The starting design is a 63-residue minibinder set against ribosome-binding factor A from Anatilimnocola. All structures and binding changes described here are a computational model's predictions, not observations.

Target sequence: MRSLCADLSAEDGVDPRLLARGGNTDDRRKTWQLCSQVHDSLRLILAEAADERLQALEVREVLPVPNAAQLLVLLVPLDPLGDEERQATEAALNSAAGWIRSEVTRDITRKRAPRLLLQLLPGVPKTVS

Starting binder sequence: RRPIPFSPKDLFRLLHRIAKRGDREKYRRVYDRLAAQYSSPEMREFFEWMRRYLEEILRELEQ

Predicted complex (target, then binder):
Amino acid sequence: MRSLCADLSAEDGVDPRLLARGGNTDDRRKTWQLCSQVHDSLRLILAEAADERLQALEVREVLPVPNAAQLLVLLVPLDPLGDEERQATEAALNSAAGWIRSEVTRDITRKRAPRLLLQLLPGVPKTVS
Amino acid sequence: RRPIPFSPKDLFRLLHRIAKRGDREKYRRVYDRLAAQYSSPEMREFFEWMRRYLEEILRELEQ
Repeated sequence: MRSLCADLSAEDGVDPRLLARGGNTDDRRKTWQLCSQVHDSLRLILAEAADERLQALEVREVLPVPNAAQLLVLLVPLDPLGDEERQATEAALNSAAGWIRSEVTRDITRKRAPRLLLQLLPGVPKTVS
Repeated sequence: RRPIPFSPKDLFRLLHRIAKRGDREKYRRVYDRLAAQYSSPEMREFFEWMRRYLEEILRELEQ
């Protein structure tokens, strides 16, 4: 879906020729394909979750940070959350993180599943060492 | 709290993902939660086809 022609592979307004000028274009393309696959998988996984707080999250974006081994997942609640609801939602995400990664791993065809950093917007990423 | 609105194609993909695993209880639970959003008459034929197709997958896996 993202690949229309070589000049248009970067859909966020970044010129792909500049990004690939000194690097491997195949690796860049495969990384974007992975992000797209993970994004699509996460939309379904969250909708399948038993916890209503997870069911109410939209996947805004999946980005390599810095590459295909670790992906940042930006999540946005459908309705504004108060402080207590945000904390409960973050706790629910932390509790489900293993399940979410396992489900993504089942949906993708790579030998090694990427690490996923789940960030509830607006907020600070929850980093796990 | 309201579920995220899915297109009918997305609902099919979600239920298909569950059906391929043979998890009939989860399939029914997710179907009951989400299918009511898509009760328009013009989509009725699509949903009937979807149900028959996905339930056949479940049936084949249970044999």

The binder's N-terminal loop lies along the target, with Ile4 against the target's Leu57, Glu58 and Leu78. From the binder's first helix, Leu14 rests on the target's Leu44 and Glu48, Asp10 pairs with the target's Arg43, and Arg17 and Arg21 reach acidic side chains. The second helix adds Lys26 and Arg33. Every mutation below is in the binder, and each variant is built on and compared with the best design so far.

Predicted effect on affinity, arginine 1 to glutamate with arginine 21 to valine: detrimental. The model finds no reliable placement for this variant. Arg1 had formed a salt bridge with the target's Glu85, and Arg21 with its Glu103. Glutamate reverses one charge and valine removes the other, so either could be responsible. The starting design stays.

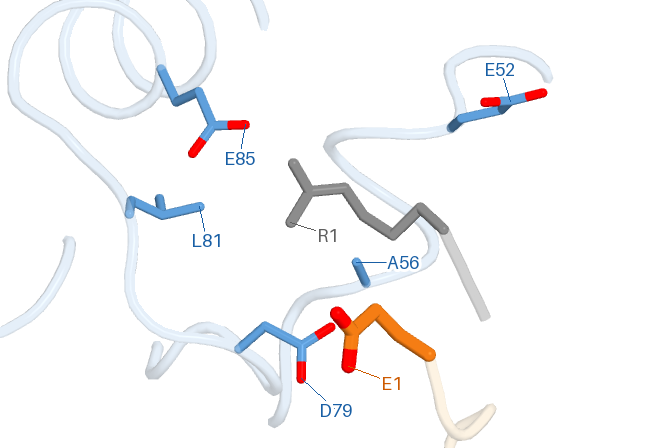
Arginine 1 to glutamate, overlaid on the earlier pose near the target's Glu52, Ala56 and Glu85, with the old side chain gray, the new one orange and target residues blue. In every panel, a dashed line is a polar contact in that particular model; a bond that most other predictions lack is treated as absent in the text.

With proline 3 to lysine, modelled binding holds steady. Proline only grazes the target's Leu78, and lysine does the same, its charge finding no partner. The mutation is not kept.

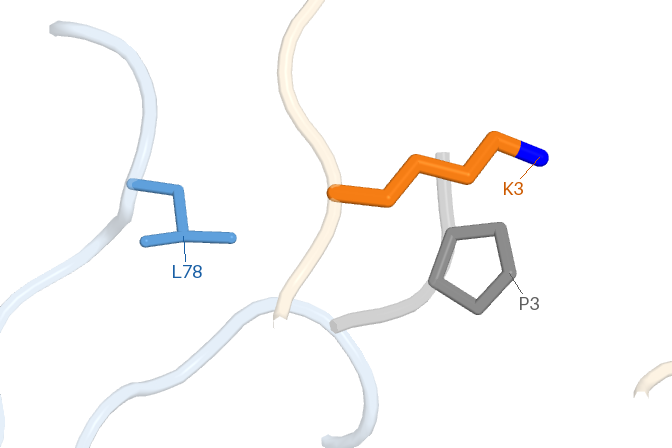
Proline 3 to lysine beside the target's Leu78, with the old binder overlaid on the new pose.

With proline 3 to alanine and isoleucine 4 to valine, the predicted affinity for the target rises. Ala3 now rests against the target's Gln55. Val4 keeps the contacts with the target's Leu57, Glu58 and Leu78, adds Ala56, and makes a backbone-to-backbone hydrogen bond with Gln55. The binder's Arg1, Arg2 and Phe6 gain contacts too. Removing the proline ring and trimming the neighboring side chain may let the loop settle closer, though the credit cannot be divided. Both mutations are carried forward.

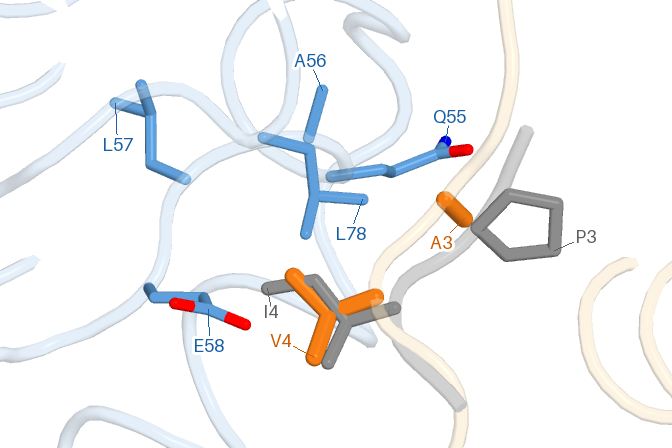
Proline 3 to alanine and isoleucine 4 to valine, with the target's Gln55, Ala56, Leu57, Glu58 and Leu78.

The computed effect of leucine 14 to valine, arginine 17 to histidine and lysine 26 to methionine on binding is strongly detrimental. No dependable complex emerges. Leu14 had covered the target's Leu44, Ala47 and Glu48, Arg17 had paired with its Glu48, Glu103 and Asp107, and Lys26 also with Glu48. Valine is shorter, histidine mostly neutral and methionine uncharged, so packing and charge pairing probably suffer together. The variant is dropped.

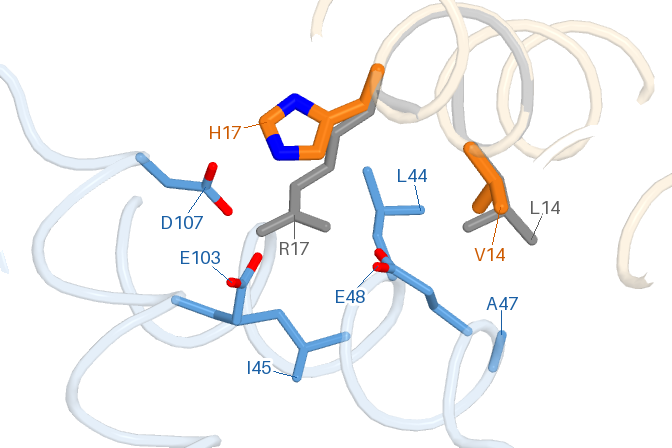
Leucine 14 to valine and arginine 17 to histidine, overlaid on the earlier pose near the target's Leu44, Glu48, Glu103 and Asp107.

For the binder carrying valine 4 to glutamine, predicted association is heavily disfavored relative to the best design so far. Gln4 merely brushes the target's Arg43, Glu58 and Leu78, and the backbone hydrogen bond to Gln55 is gone. The binder's Arg1 and Ala3 also lose their contacts with the target's Arg53 and Gln55, respectively. A longer, polar side chain seems unable to seat the loop as a compact, hydrophobic one does. Val4 stays.

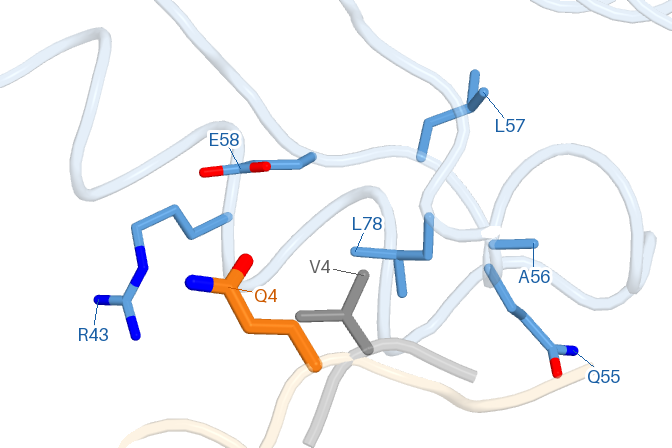
Valine 4 to glutamine, with the target's Arg43, Gln55, Leu57, Glu58 and Leu78.

Expected effect on affinity, arginine 29 to tyrosine with arginine 33 to leucine: severely detrimental. The binder's position becomes uncertain. Arg29 had no lasting contact, but Arg33 had hydrogen-bonded to the target's Gln55 and the backbone of its Ala47. A leucine side chain can do neither, which makes it the likelier cause, although tyrosine may contribute. Neither is kept.

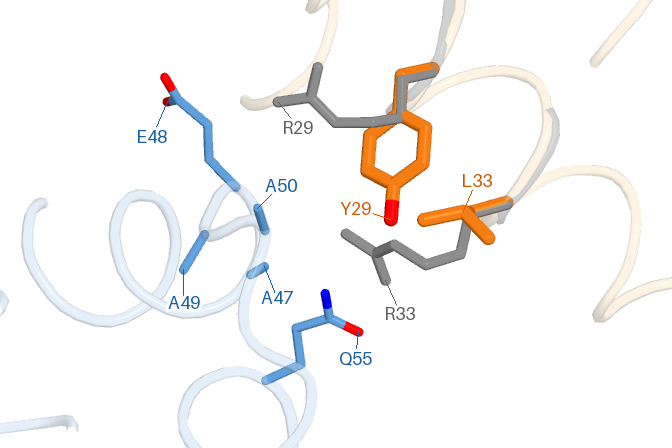
Arginine 29 to tyrosine and arginine 33 to leucine, overlaid on the earlier pose near the target's Ala47, Ala50 and Gln55.

With arginine 51 to alanine, predicted binding is essentially unchanged. This position is on the binder's third helix, and neither side chain makes lasting contact with the target. The mutation is not adopted.

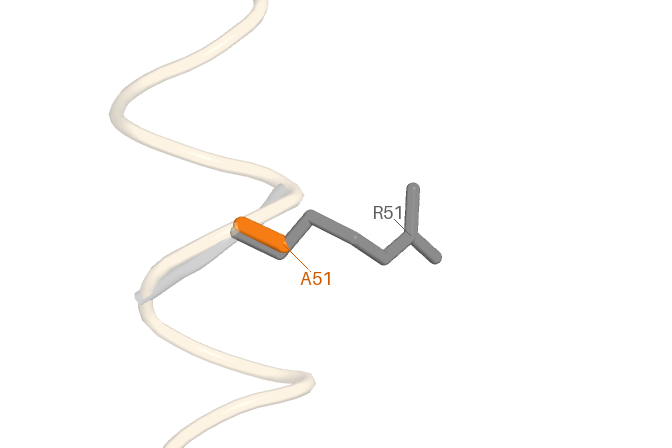
Arginine 51 to alanine, with no target residue near enough to be drawn.

With arginine 33 to aspartate, the computed affinity falls. Aspartate, short and negative, keeps none of arginine's contacts with the target's Ala47 and Gln55. The binder's Arg2 picks up a hydrogen bond to the Ala47 backbone and its Arg21 pairs with the target's Glu48, but its Arg1 and Arg2 lose packing contacts. Arginine's reach and hydrogen-bond donors appear to matter here, and Arg33 stays.

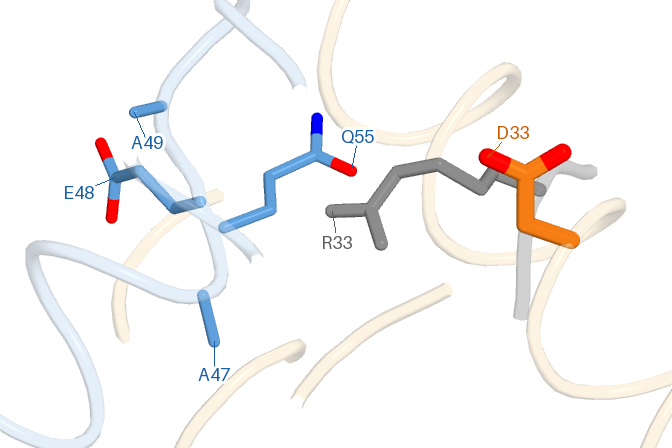
Arginine 33 to aspartate, with the target's Ala47, Glu48 and Gln55.

The predicted effect of valine 4 to glutamine, isoleucine 18 to tyrosine and arginine 33 to glutamine is a large loss of binding. The model cannot place the binder with confidence. Gln4 was already costly alone. Here a bulky ring also replaces Ile18, which lay against the target's Glu48, and position 33 is shortened. What these other mutations add is unclear, and all are discarded.

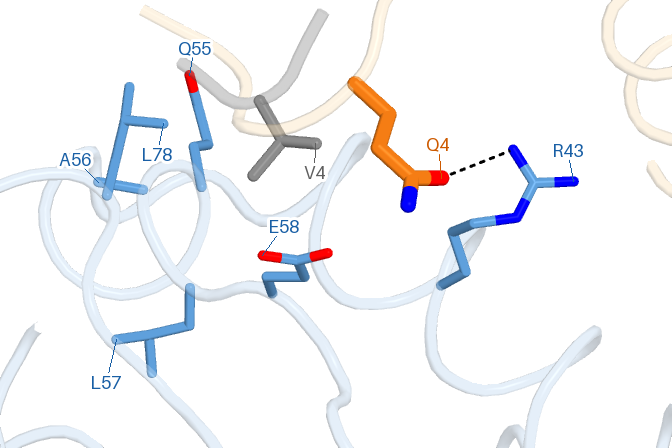
Valine 4 to glutamine in this variant, shown with the target's Gln55, Ala56, Leu57 and Leu78.

For the binder carrying arginine 29 to lysine and arginine 33 to glutamine, modelled association is far less favorable than for the best design so far. Again there is no trustworthy pose. Lysine preserves the charge at a position without lasting contacts, so suspicion falls on Gln33. It can donate hydrogen bonds, but may lack the length or charge to engage the target's Ala47 and Gln55. Both arginines stay.

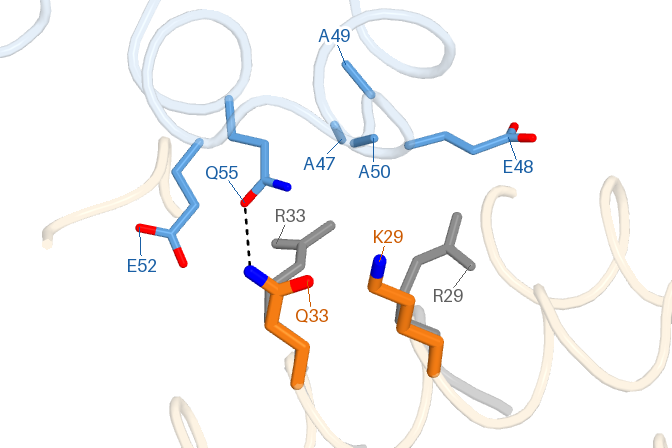
Arginine 29 to lysine and arginine 33 to glutamine, with the target's Ala47, Ala50 and Gln55.

Computed effect on affinity, arginine 1 to leucine with serine 7 to proline and serine 39 to proline: beneficial. Leu1 gives up arginine's salt bridge to the target's Glu85 but still lies against its Glu52, Arg53 and Ala56, without bringing a positive charge near Arg53. Positions 7 and 39 sit in loops and make no lasting target contact before or after, though prolines could stiffen those loops. The contacts do not show which mutation helps. All three are carried forward.

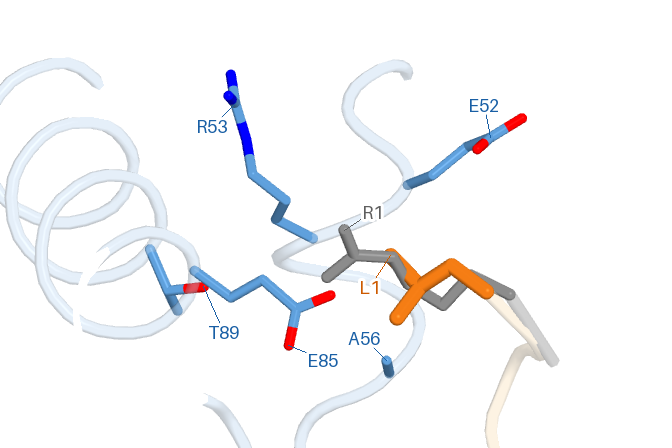
Arginine 1 to leucine, with the target's Glu52, Arg53, Ala56 and Glu85.

With arginine 2 to valine, arginine 21 to methionine and arginine 33 to isoleucine, predicted binding weakens sharply. No convincing pose remains. Arg2 had paired with the target's Asp79, Arg21 with its Glu103 and Asp107, and Arg33 had hydrogen-bonded to its Ala47 and Gln55. Nonpolar side chains cannot replace these interactions, and any of the losses might matter. The variant is set aside.

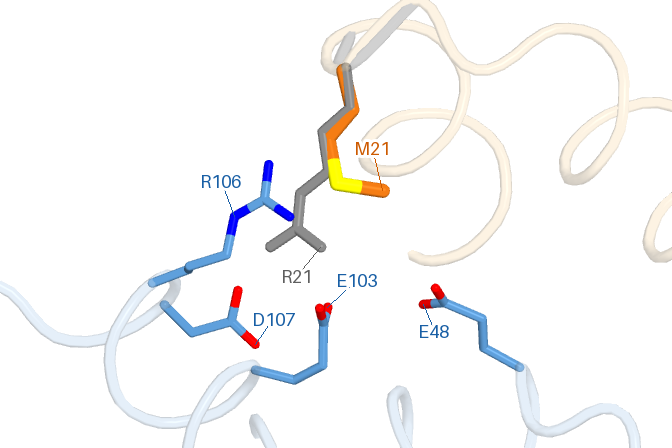
Arginine 21 to methionine, overlaid on the earlier pose near the target's Glu103, Arg106 and Asp107.

With aspartate 10 to asparagine and arginine 29 to glutamine, the expected affinity drops steeply. The binder has no well-defined placement. Asparagine keeps the shape of Asp10 but not the charge that paired with the target's Arg43, while Arg29 had only skimmed the target's Ala50. The salt bridge is the more obvious loss, though removing positive charge near an acidic surface could also count. Neither mutation is retained.

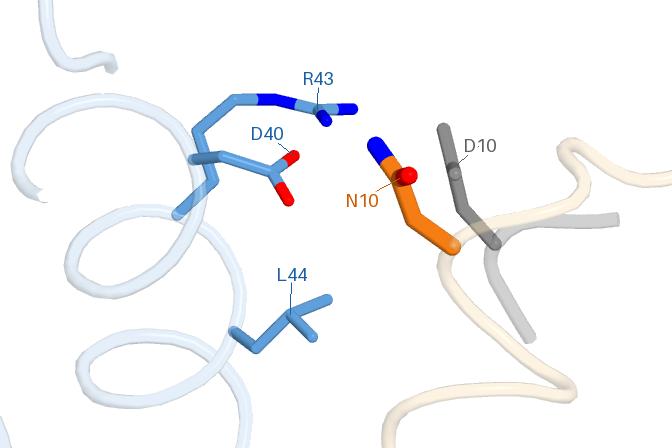
Aspartate 10 to asparagine, overlaid on the earlier pose near the target's Asp40, Arg43 and Leu44.

The modelled effect of phenylalanine 6 to leucine and arginine 13 to leucine on binding is detrimental. Phe6 had rested on the target's Arg43 and Ala47, which Leu6 touches only lightly. Arg13, despite lying near the like-charged Arg43, had paired with the target's Asp40 and covered its Leu44. Leu13 loses that salt bridge and scarcely reaches Leu44. The binder's Arg21 also trades the target's Asp107 for Glu48. The pair is not kept.

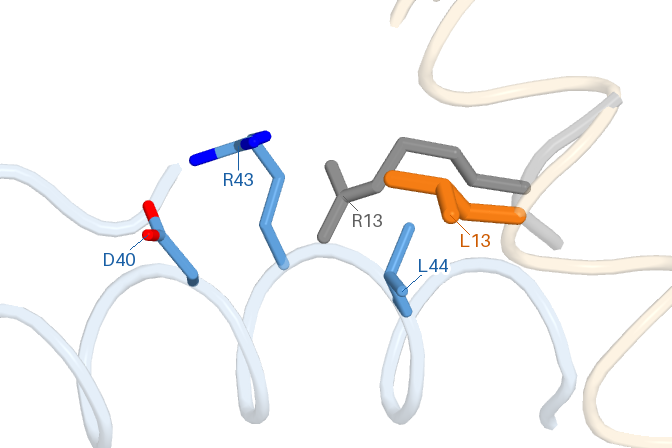
Arginine 13 to leucine, with the target's Asp40, Arg43 and Leu44.

For the binder carrying alanine 3 to arginine, phenylalanine 6 to histidine and leucine 14 to arginine, predicted association is strongly disfavored. The model settles on no reliable arrangement. All three put polar side chains where nonpolar ones met the target. Arg14 would have to fit a long, charged group against the target's Leu44 and Ala47, a plausible but unisolated cause. The best design so far is unchanged.

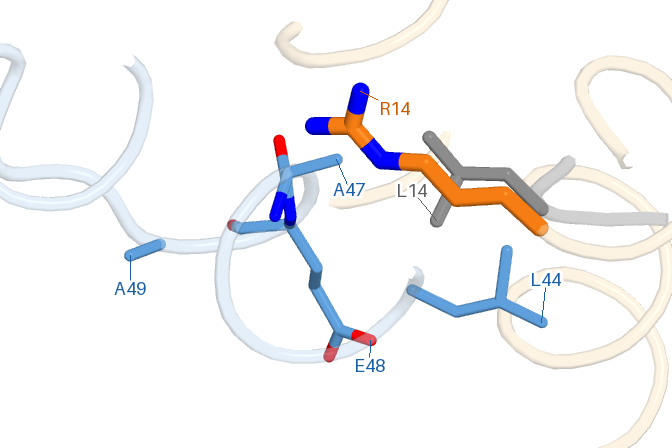
Leucine 14 to arginine, overlaid on the earlier pose near the target's Leu44, Ala47 and Glu48.

Predicted effect on affinity, phenylalanine 6 to leucine: beneficial. Leu6 makes lighter contact with the target's Arg43 and Ala47 than the ring did. The binder's Val4 gains packing against the target's Leu78, while its Arg17 loses contact with the target's Leu44. The smaller side chain may ease the loop's fit, but the contacts do not clearly explain the gain. The result points to Leu13 as the liability in the earlier pairing with Leu6. Leu6 is carried forward.

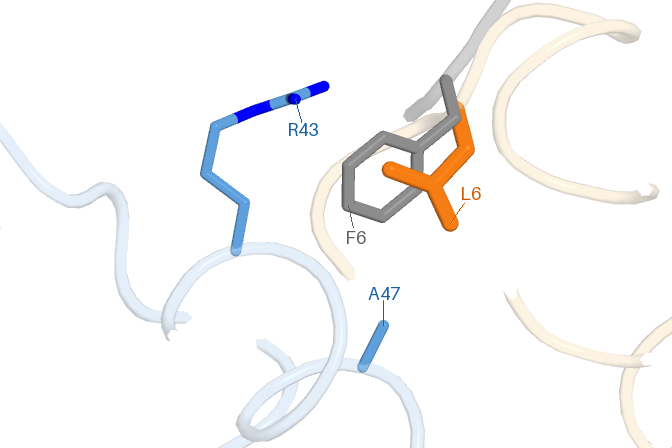
Phenylalanine 6 to leucine, with the target's Arg43 and Ala47.

With arginine 2 to glutamate and arginine 17 to methionine, computed binding weakens greatly. The pose is no longer dependable. Glu2 would face the target's Asp79 with a like charge, and Met17 cannot supply the salt bridges Arg17 made to its Glu48, Glu103 and Asp107. Either could account for the loss, and both are dropped.

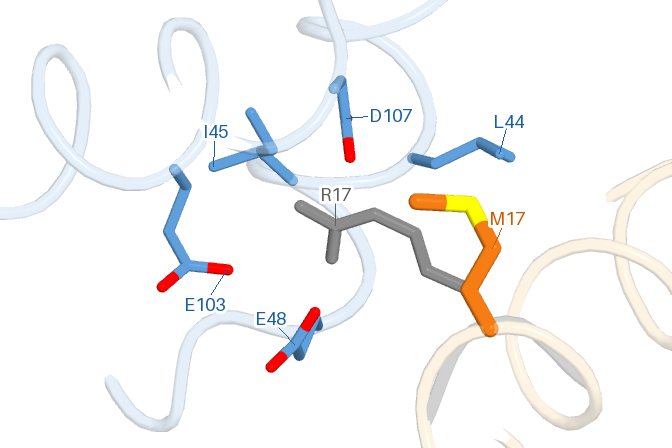
Arginine 17 to methionine, overlaid on the earlier pose near the target's Glu48, Glu103 and Asp107.

The best design overall carries Leu1, Ala3, Val4, Leu6, Pro7 and Pro39. It is predicted to bind far better than the starting design, and its interface is modelled with confidence.

Final binder sequence: LRAVPLPPKDLFRLLHRIAKRGDREKYRRVYDRLAAQYPSPEMREFFEWMRRYLEEILRELEQ

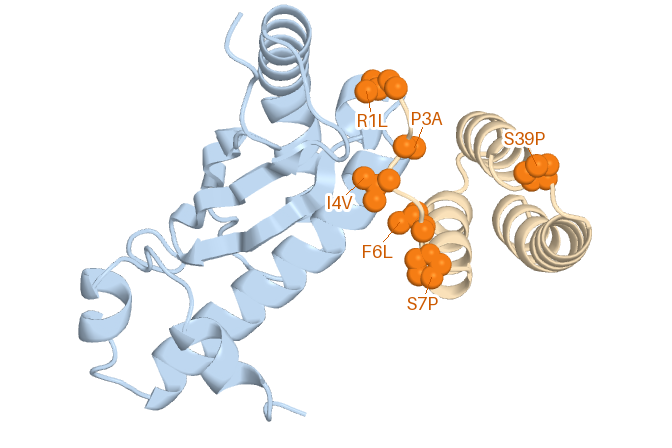
The whole final complex, with the target pale blue, the binder pale orange and side chains that differ from the start as orange spheres.

The predictions favor a binder whose N-terminal loop lies close against this target. Position 4 suits a compact hydrophobic side chain over the target's Leu57 and Leu78, with a backbone hydrogen bond to Gln55, and position 6 prefers leucine to phenylalanine. Arginine is favored at position 33, reaching the target's Ala47 backbone and Gln55, and at position 13, beside its Asp40.

Mutations made only in combination suggest the rest: alanine at position 3, leucine at 1 and 14, and aspartate at 10 opposite the target's Arg43. They also favor positive side chains at 17, 21 and 26 facing the target's acidic patch of Glu48, Glu103 and Asp107, and at 2 facing its Asp79. The predictions argue against glutamine at position 4, replacing Arg33, and neutralizing or reversing the charges that form these salt bridges.